# Redesigning a minibinder against an avidin family protein

The starting design is an 84-residue helical minibinder that lays its first helix against an avidin family protein from an unclassified Sphingomonas. All structures and binding outcomes here are computed, not measured.

Target sequence: MNAFVGSWVNDLGSEMMIARADPLSLPSSTLSHLRIEGTYRTCVGVENNGEFFPMTGFVTGDLITFCVSYNRIDDDGEHRSVCSWAGQYLPDQRVDGTFDQGDPLTSIRTLWHLVPTLSSPNHAAEYGWLLAHCGGNVFIKQN

Starting design: RRFRFSHPDLALAFSELLFYAEKGNPEKFRAWARLFAKYYAKSFRRASPRRKRRLRRNYFEIRAFFRERGLELEGWDDLLELIR

Here is the predicted structure of the unmutated complex.
Amino acid sequence: MNAFVGSWVNDLGSEMMIARADPLSLPSSTLSHLRIEGTYRTCVGVENNGEFFPMTGFVTGDLITFCVSYNRIDDDGEHRSVCSWAGQYLPDQRVDGTFDQGDPLTSIRTLWHLVPTLSSPNHAAEYGWLLAHCGGNVFIKQN
Amino acid sequence: RRFRFSHPDLALAFSELLFYAEKGNPEKFRAWARLFAKYYAKSFRRASPRRKRRLRRNYFEIRAFFRERGLELEGWDDLLELIR
Repeated sequence: MNAFVGSWVNDLGSEMMIARADPLSLPSSTLSHLRIEGTYRTCVGVENNGEFFPMTGFVTGDLITFCVSYNRIDDDGEHRSVCSWAGQYLPDQRVDGTFDQGDPLTSIRTLWHLVPTLSSPNHAAEYGWLLAHCGGNVFIKQN
Repeated sequence: RRFRFSHPDLALAFSELLFYAEKGNPEKFRAWARLFAKYYAKSFRRASPRRKRRLRRNYFEIRAFFRERGLELEGWDDLLELIR
């Protein structure tokens, strides 16, 4: 089993579950190259919360990228948003934070970018910079 | 001036608020405002001092953003007691 398969939880309890990691053939490479698939469950979804979203991505050595589409339909229409993460696997190393003293953790330290649904071109022009969402996000491997 | 979310799921919740504000669905807007407040509070409690300062500033900016549009964020008065 590679180090990426399994459950990874961030600081609000959202879960990235990597269910499968398939090798990619890259001749002459000494690094691991994987296609990954699984699910992401948001912390802010429906309470307890059967709302899992398909996740797919890639690993190159200790580097990972993955993305989620949050598409759903209700009486008010189709919700469309996407989020991507790119980051680095850090086995048995400290996670950045003022409260993580003395306890090394297996983590993936990422930057994320979420692009929300935009209802119209005027809405995008008016709110575009306010909707540009990116930041840091750390996932901790669950045993 | 701009604000940044500390967590992608908070950004998702913000985008849901915008969606229901645009559609004019006040019941779902209020429900998402309460969910947002719950996880904003959780993020604040777990945050470093530096991140707490950012979350505090962003609280006021987010609230002002919706007030400029005639919308109140249900549950956010209680959130103020935590973040001030």

On that helix, Pro8 and Ala11 meet the target's Trp112, Asp9 hydrogen-bonds to target Ser14 and Tyr40, and Glu16 forms a salt bridge with target Arg72. The binder's N-terminal loop rests on target Trp129 and His133, while its second and third helices add contacts of their own. Each mutant is built on and compared with the incumbent, the best design so far.

## Mutant 1

Asn25His + Lys38Asn is predicted to bind worse than the starting design. His25 still touches target Asp76 but loses the asparagine's hydrogen bond to it. That is a plausible cause, since binder position 38 has no lasting contact with either side chain.

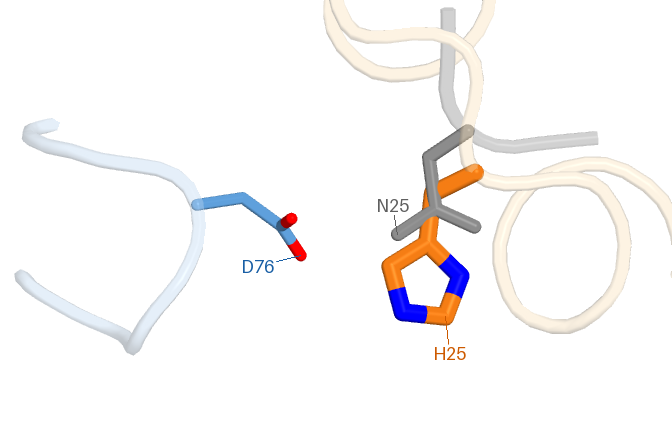
Asn25His beside target Asp76, with the old side chain gray, the new one orange and the target blue. Dashes in these pictures mark polar contacts in a single prediction; the text goes by what most predictions agree on, which may be fewer bonds.

## Mutant 2

Asp9Glu + Ser15Asn is expected to be a stronger binder and becomes the incumbent. Glu9, one methylene longer, keeps the hydrogen bonds to target Ser14 and Tyr40 and now reaches target Val44. Asn15 exchanges contact with target Pro116 for hydrogen bonds to the target's His133 and Leu131 backbone. Either replacement could be responsible.

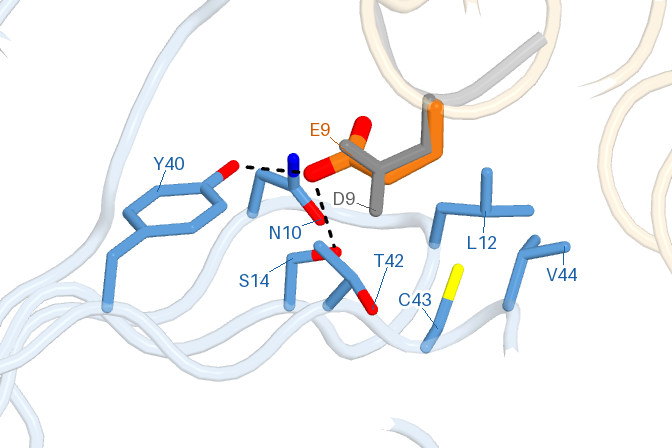
Asp9Glu among target Ser14, Tyr40, Cys43 and Val44.

## Mutant 3

Arg1Gly + Ala13Leu + Leu18Phe is predicted to bind better, and all three are carried forward. Gly1 makes a main-chain hydrogen bond with target Ala132, and Leu13 reaches target Val44, which alanine did not. Phe18 lies against target Tyr127 and Leu130, where leucine only grazed the surface. The larger nonpolar side chains probably cover these hydrophobic patches more fully.

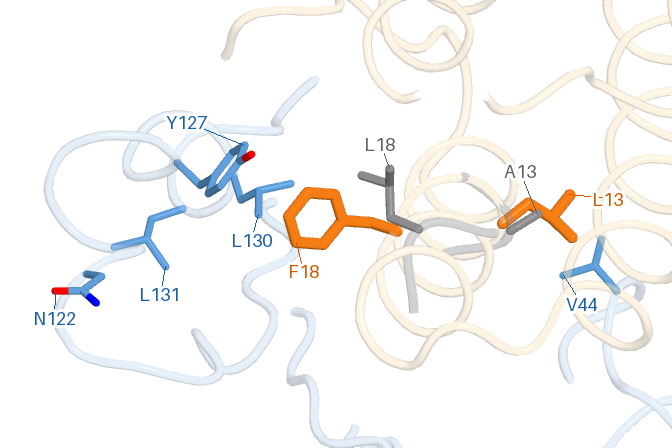
Leu18Phe and Ala13Leu with target Val44, Tyr127 and Leu130.

## Mutant 4

With Glu9Val + Ala11Met + Tyr39Ile, the design is expected to be a weaker binder. Valine cannot make glutamate's hydrogen bonds to target Asn10, Ser14 and Tyr40, and Ile39 forfeits a bond to the backbone of target Cys43. Met11 gains contact with target Leu114 and Leu130, apparently without making up the loss.

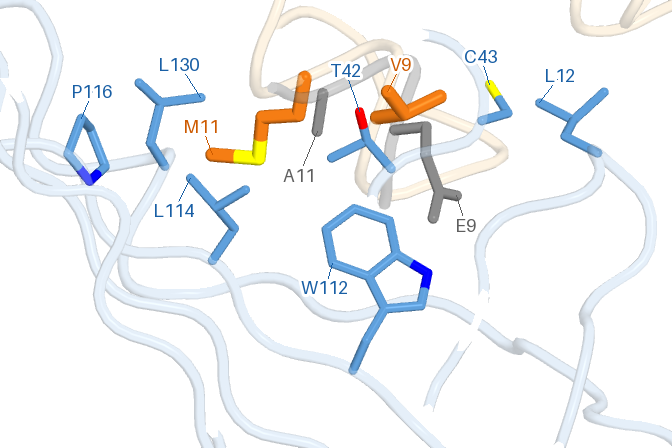
Glu9Val and Ala11Met with target Cys43, Trp112, Leu114 and Leu130.

## Mutant 5

Arg2Met + Asn15Val leaves predicted binding about the same, so the incumbent stays. Met2 moves from target Trp129 to target Tyr127 and Leu130 and adds backbone hydrogen bonds, but the binder's Phe3 and Phe14 also leave that tryptophan, perhaps cancelling the gain. Val15 touches target Pro116, as asparagine does in the incumbent.

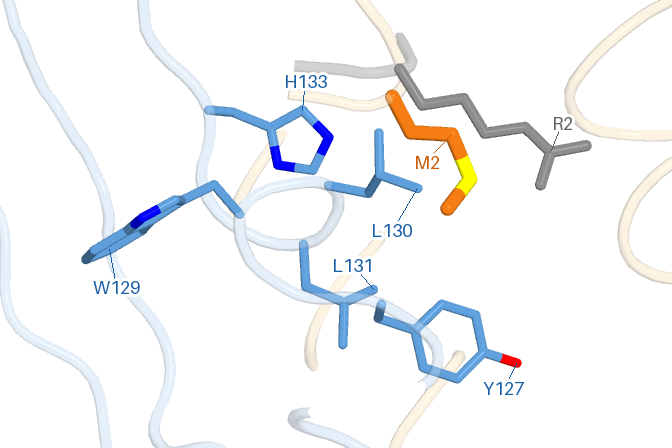
Arg2Met near target Tyr127, Trp129, Leu130 and His133.

## Mutant 6

Asn15Phe + Phe18Ile + Arg46Lys is predicted to bind worse. Ile18 no longer reaches target Leu130, and Lys46 lacks arginine's hydrogen bond to the backbone of target Asp11. Phe15 picks up target Leu114 and Leu130, while the binder's N-terminus releases target Ala132 and Trp129. The cost may be spread over several sites.

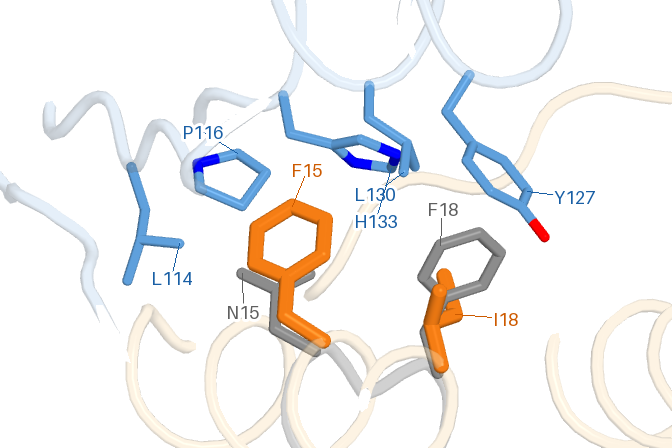
Asn15Phe and Phe18Ile with target Leu114, Pro116, Tyr127 and Leu130.

## Mutant 7

Leu13Val + Phe14Asp is expected to give a weaker binder. Val13 retains contact with target Val44, so suspicion falls on binder position 14. Phenylalanine there sits against target Trp129, Leu130 and His133, whereas aspartate offers only a hydrogen bond to the histidine. A small charged group is a poor match for a largely nonpolar surface.

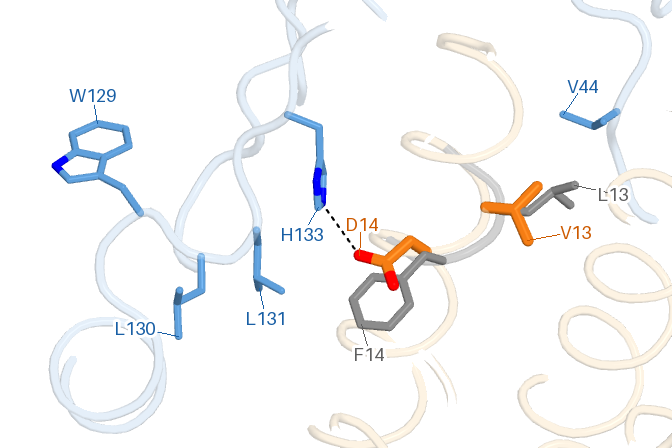
Phe14Asp and Leu13Val with target Val44, Trp129, Leu130 and His133.

## Mutant 8

For Arg4Asn + Ser6Pro + Glu16Asp, predicted binding is essentially unchanged, and the incumbent is kept. Though shorter, Asp16 preserves the salt bridge to target Arg72 and the hydrogen bond to target His79. Binder positions 4 and 6 have little or no contact before or after.

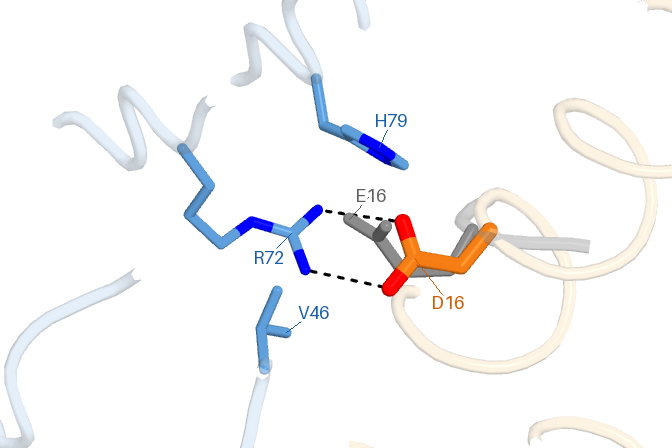
Glu16Asp with target Val46, Arg72 and His79.

## Mutant 9

Glu9Leu + Phe19Asn + Lys42Tyr is predicted to bind far worse. The binder shifts on the target, and none of the new side chains finds a stable partner. Gone are Glu9's hydrogen bonds, Phe19's contact with the target stretch from Asp76 to His79, and Lys42's bond to the backbone of target Leu12. Losing these separate anchors together probably explains the shift.

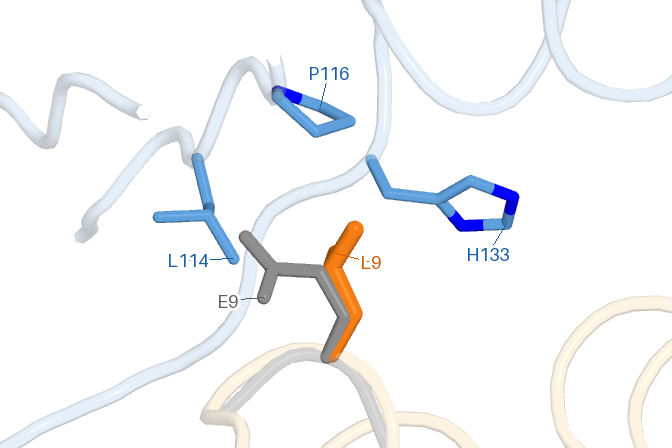
Glu9Leu, with the old binder laid onto the new pose, and target Leu114, Pro116 and His133.

## Mutant 10

Phe5Tyr + Ala11Pro is expected to be a much weaker binder. Both positions still touch target Trp112, so their own contacts explain little, although the binder's Arg2, Phe3 and Phe14 all lose target Trp129. Proline has no amide hydrogen to donate within a helix, and may distort the first helix here.

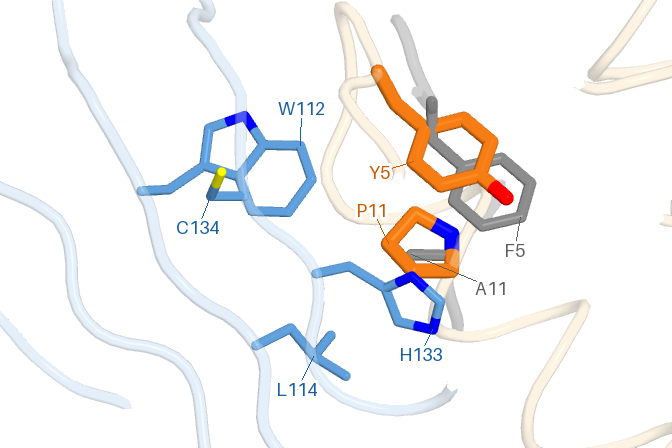
Phe5Tyr and Ala11Pro beside target Trp112, Leu114 and His133.

## Mutant 11

The combination Arg2Asp + Phe18His + Lys42Glu is predicted to bind worse. The new residues only brush their respective target partners, Trp129, Tyr127 and Leu12. Histidine is more polar than phenylalanine and probably suits the hydrophobic patch less well, while glutamate cannot donate lysine's hydrogen bond to the target backbone.

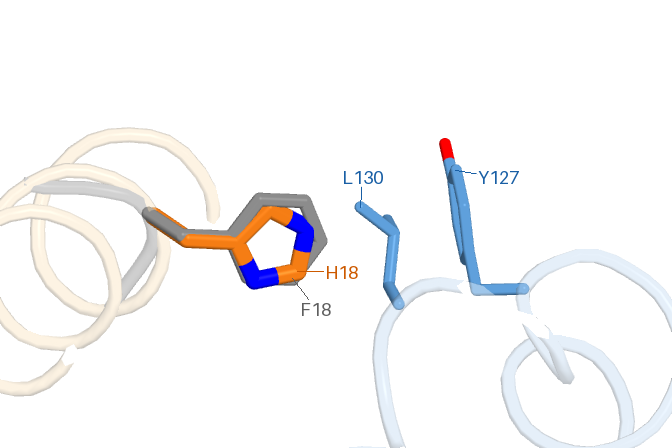
Phe18His next to target Tyr127 and Leu130.

## Mutant 12

Arg4Asp + Asn15Phe + Lys52Arg is expected to bind about as well as the incumbent and is not adopted. Phe15 keeps target Pro116 and adds target Arg80 and Ser81, while the other two positions stay off the interface. This tolerance suggests that mutant 6 suffered from its other replacements more than from Phe15.

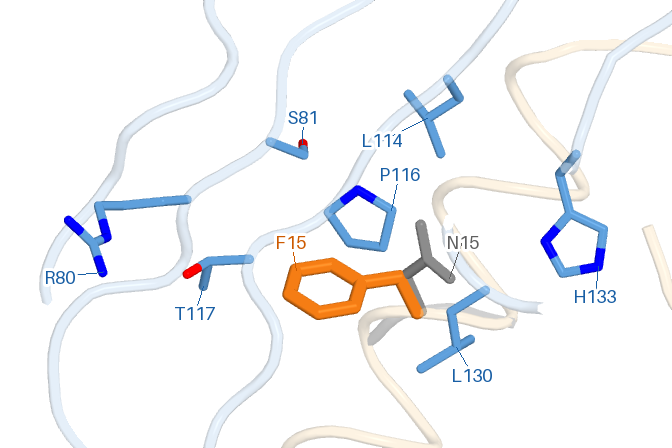
Asn15Phe with target Arg80, Ser81 and Pro116.

## Mutant 13

With Glu9Asp + Phe14Asp, predicted binding is far worse. Asp9 keeps the hydrogen bonds to target Asn10, Ser14 and Tyr40 but loses target Val44, and Asp14 leaves target Trp129 and Leu130. The drop exceeds that of mutant 7, which shares Phe14Asp. This hints that glutamate's length matters, although the two mutants also differ at binder position 13.

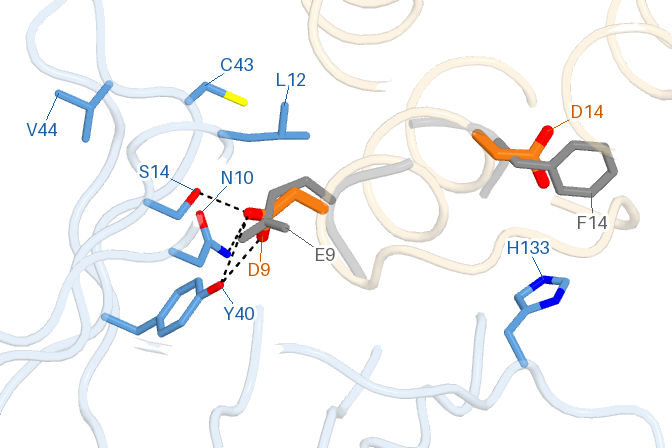
Glu9Asp and Phe14Asp with target Asn10, Ser14, Tyr40, Val44 and His133.

## Mutant 14

Phe3Pro + Glu16Asp + Glu68Arg is expected to be a weaker binder. Direct contacts give no clear reason: Pro3 still meets target Trp129, Asp16 keeps its partners, and Arg68 has none. Gly1 does lose its bond to target Ala132, so proline may be reshaping the binder's N-terminal loop.

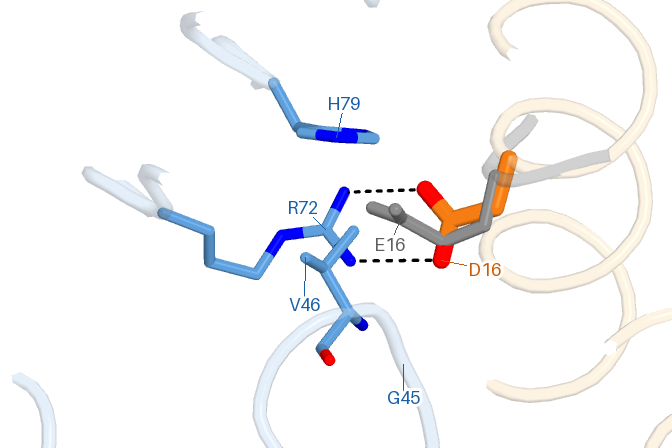
Glu16Asp near target Gly45, Val46, Arg72 and His79.

## Mutant 15

Arg4Asp + Ala31Arg + Asn58Thr is predicted to bind better and takes over as the incumbent. None of these positions holds a contact with the target before or after, so the cause is unclear. The effect may be indirect, as the backbone of binder Phe3 gains a hydrogen bond to target His133 and binder Leu12 meets target Leu114.

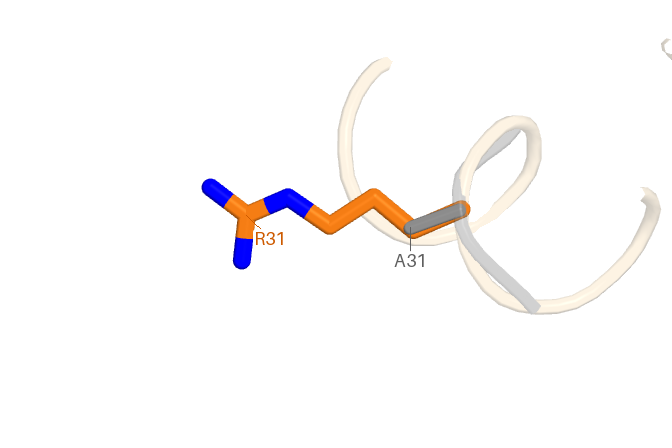
Ala31Arg, with no target residue close enough to draw.

## Mutant 16

Glu9Ile + Glu16Asp + Phe19Tyr is predicted to bind worse. Ile9 touches target Thr42, Cys43 and Val44 but gives up the carboxylate's hydrogen bonds, the likeliest cost. Asp16 holds target Arg72 while losing target His79, and Tyr19 trades some ring contacts for a bond to the backbone of target Asp76.

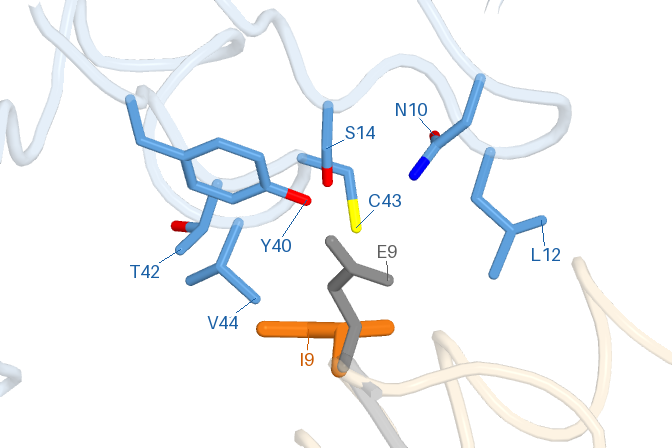
Glu9Ile among target Asn10, Ser14, Tyr40, Thr42, Cys43 and Val44.

## The final design

The best design is mutant 15, predicted to bind far better than the start. It carries Arg1Gly + Arg4Asp + Asp9Glu + Ala13Leu + Ser15Asn + Leu18Phe + Ala31Arg + Asn58Thr.

Final sequence: GRFDFSHPELALLFNELFFYAEKGNPEKFRRWARLFAKYYAKSFRRASPRRKRRLRRTYFEIRAFFRERGLELEGWDDLLELIR

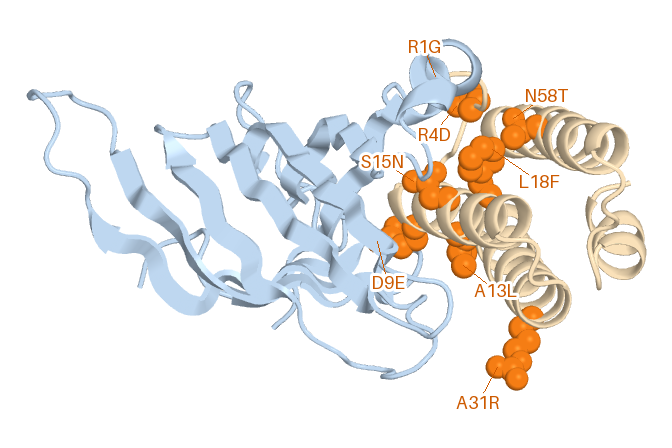
The final complex, with the target pale blue, the binder pale orange and side chains that differ from the start as orange spheres.

## What the target wants

Because replacements always came in groups, preferences at single positions are inferences. The predictions favor a first helix with polar anchors: a carboxylate at position 9, preferably glutamate, for target Asn10, Ser14 and Tyr40, and an acid at position 16 for target Arg72 and His79.

They also favor broad nonpolar contact, with Leu13 on target Val44, Phe14 and Phe18 across target Tyr127, Trp129 and Leu130, and Phe19 beside target His79. Hydrogen-bond donors at binder positions 25, 39, 42 and 46 appear worth keeping, whereas positions 4 and 15 tolerate varied side chains.

The changes to avoid, judging by predicted binding, are nonpolar residues at binder position 9, smaller or polar substitutes for the phenylalanines at 14, 18 and 19, and proline at position 11 or, less certainly, position 3.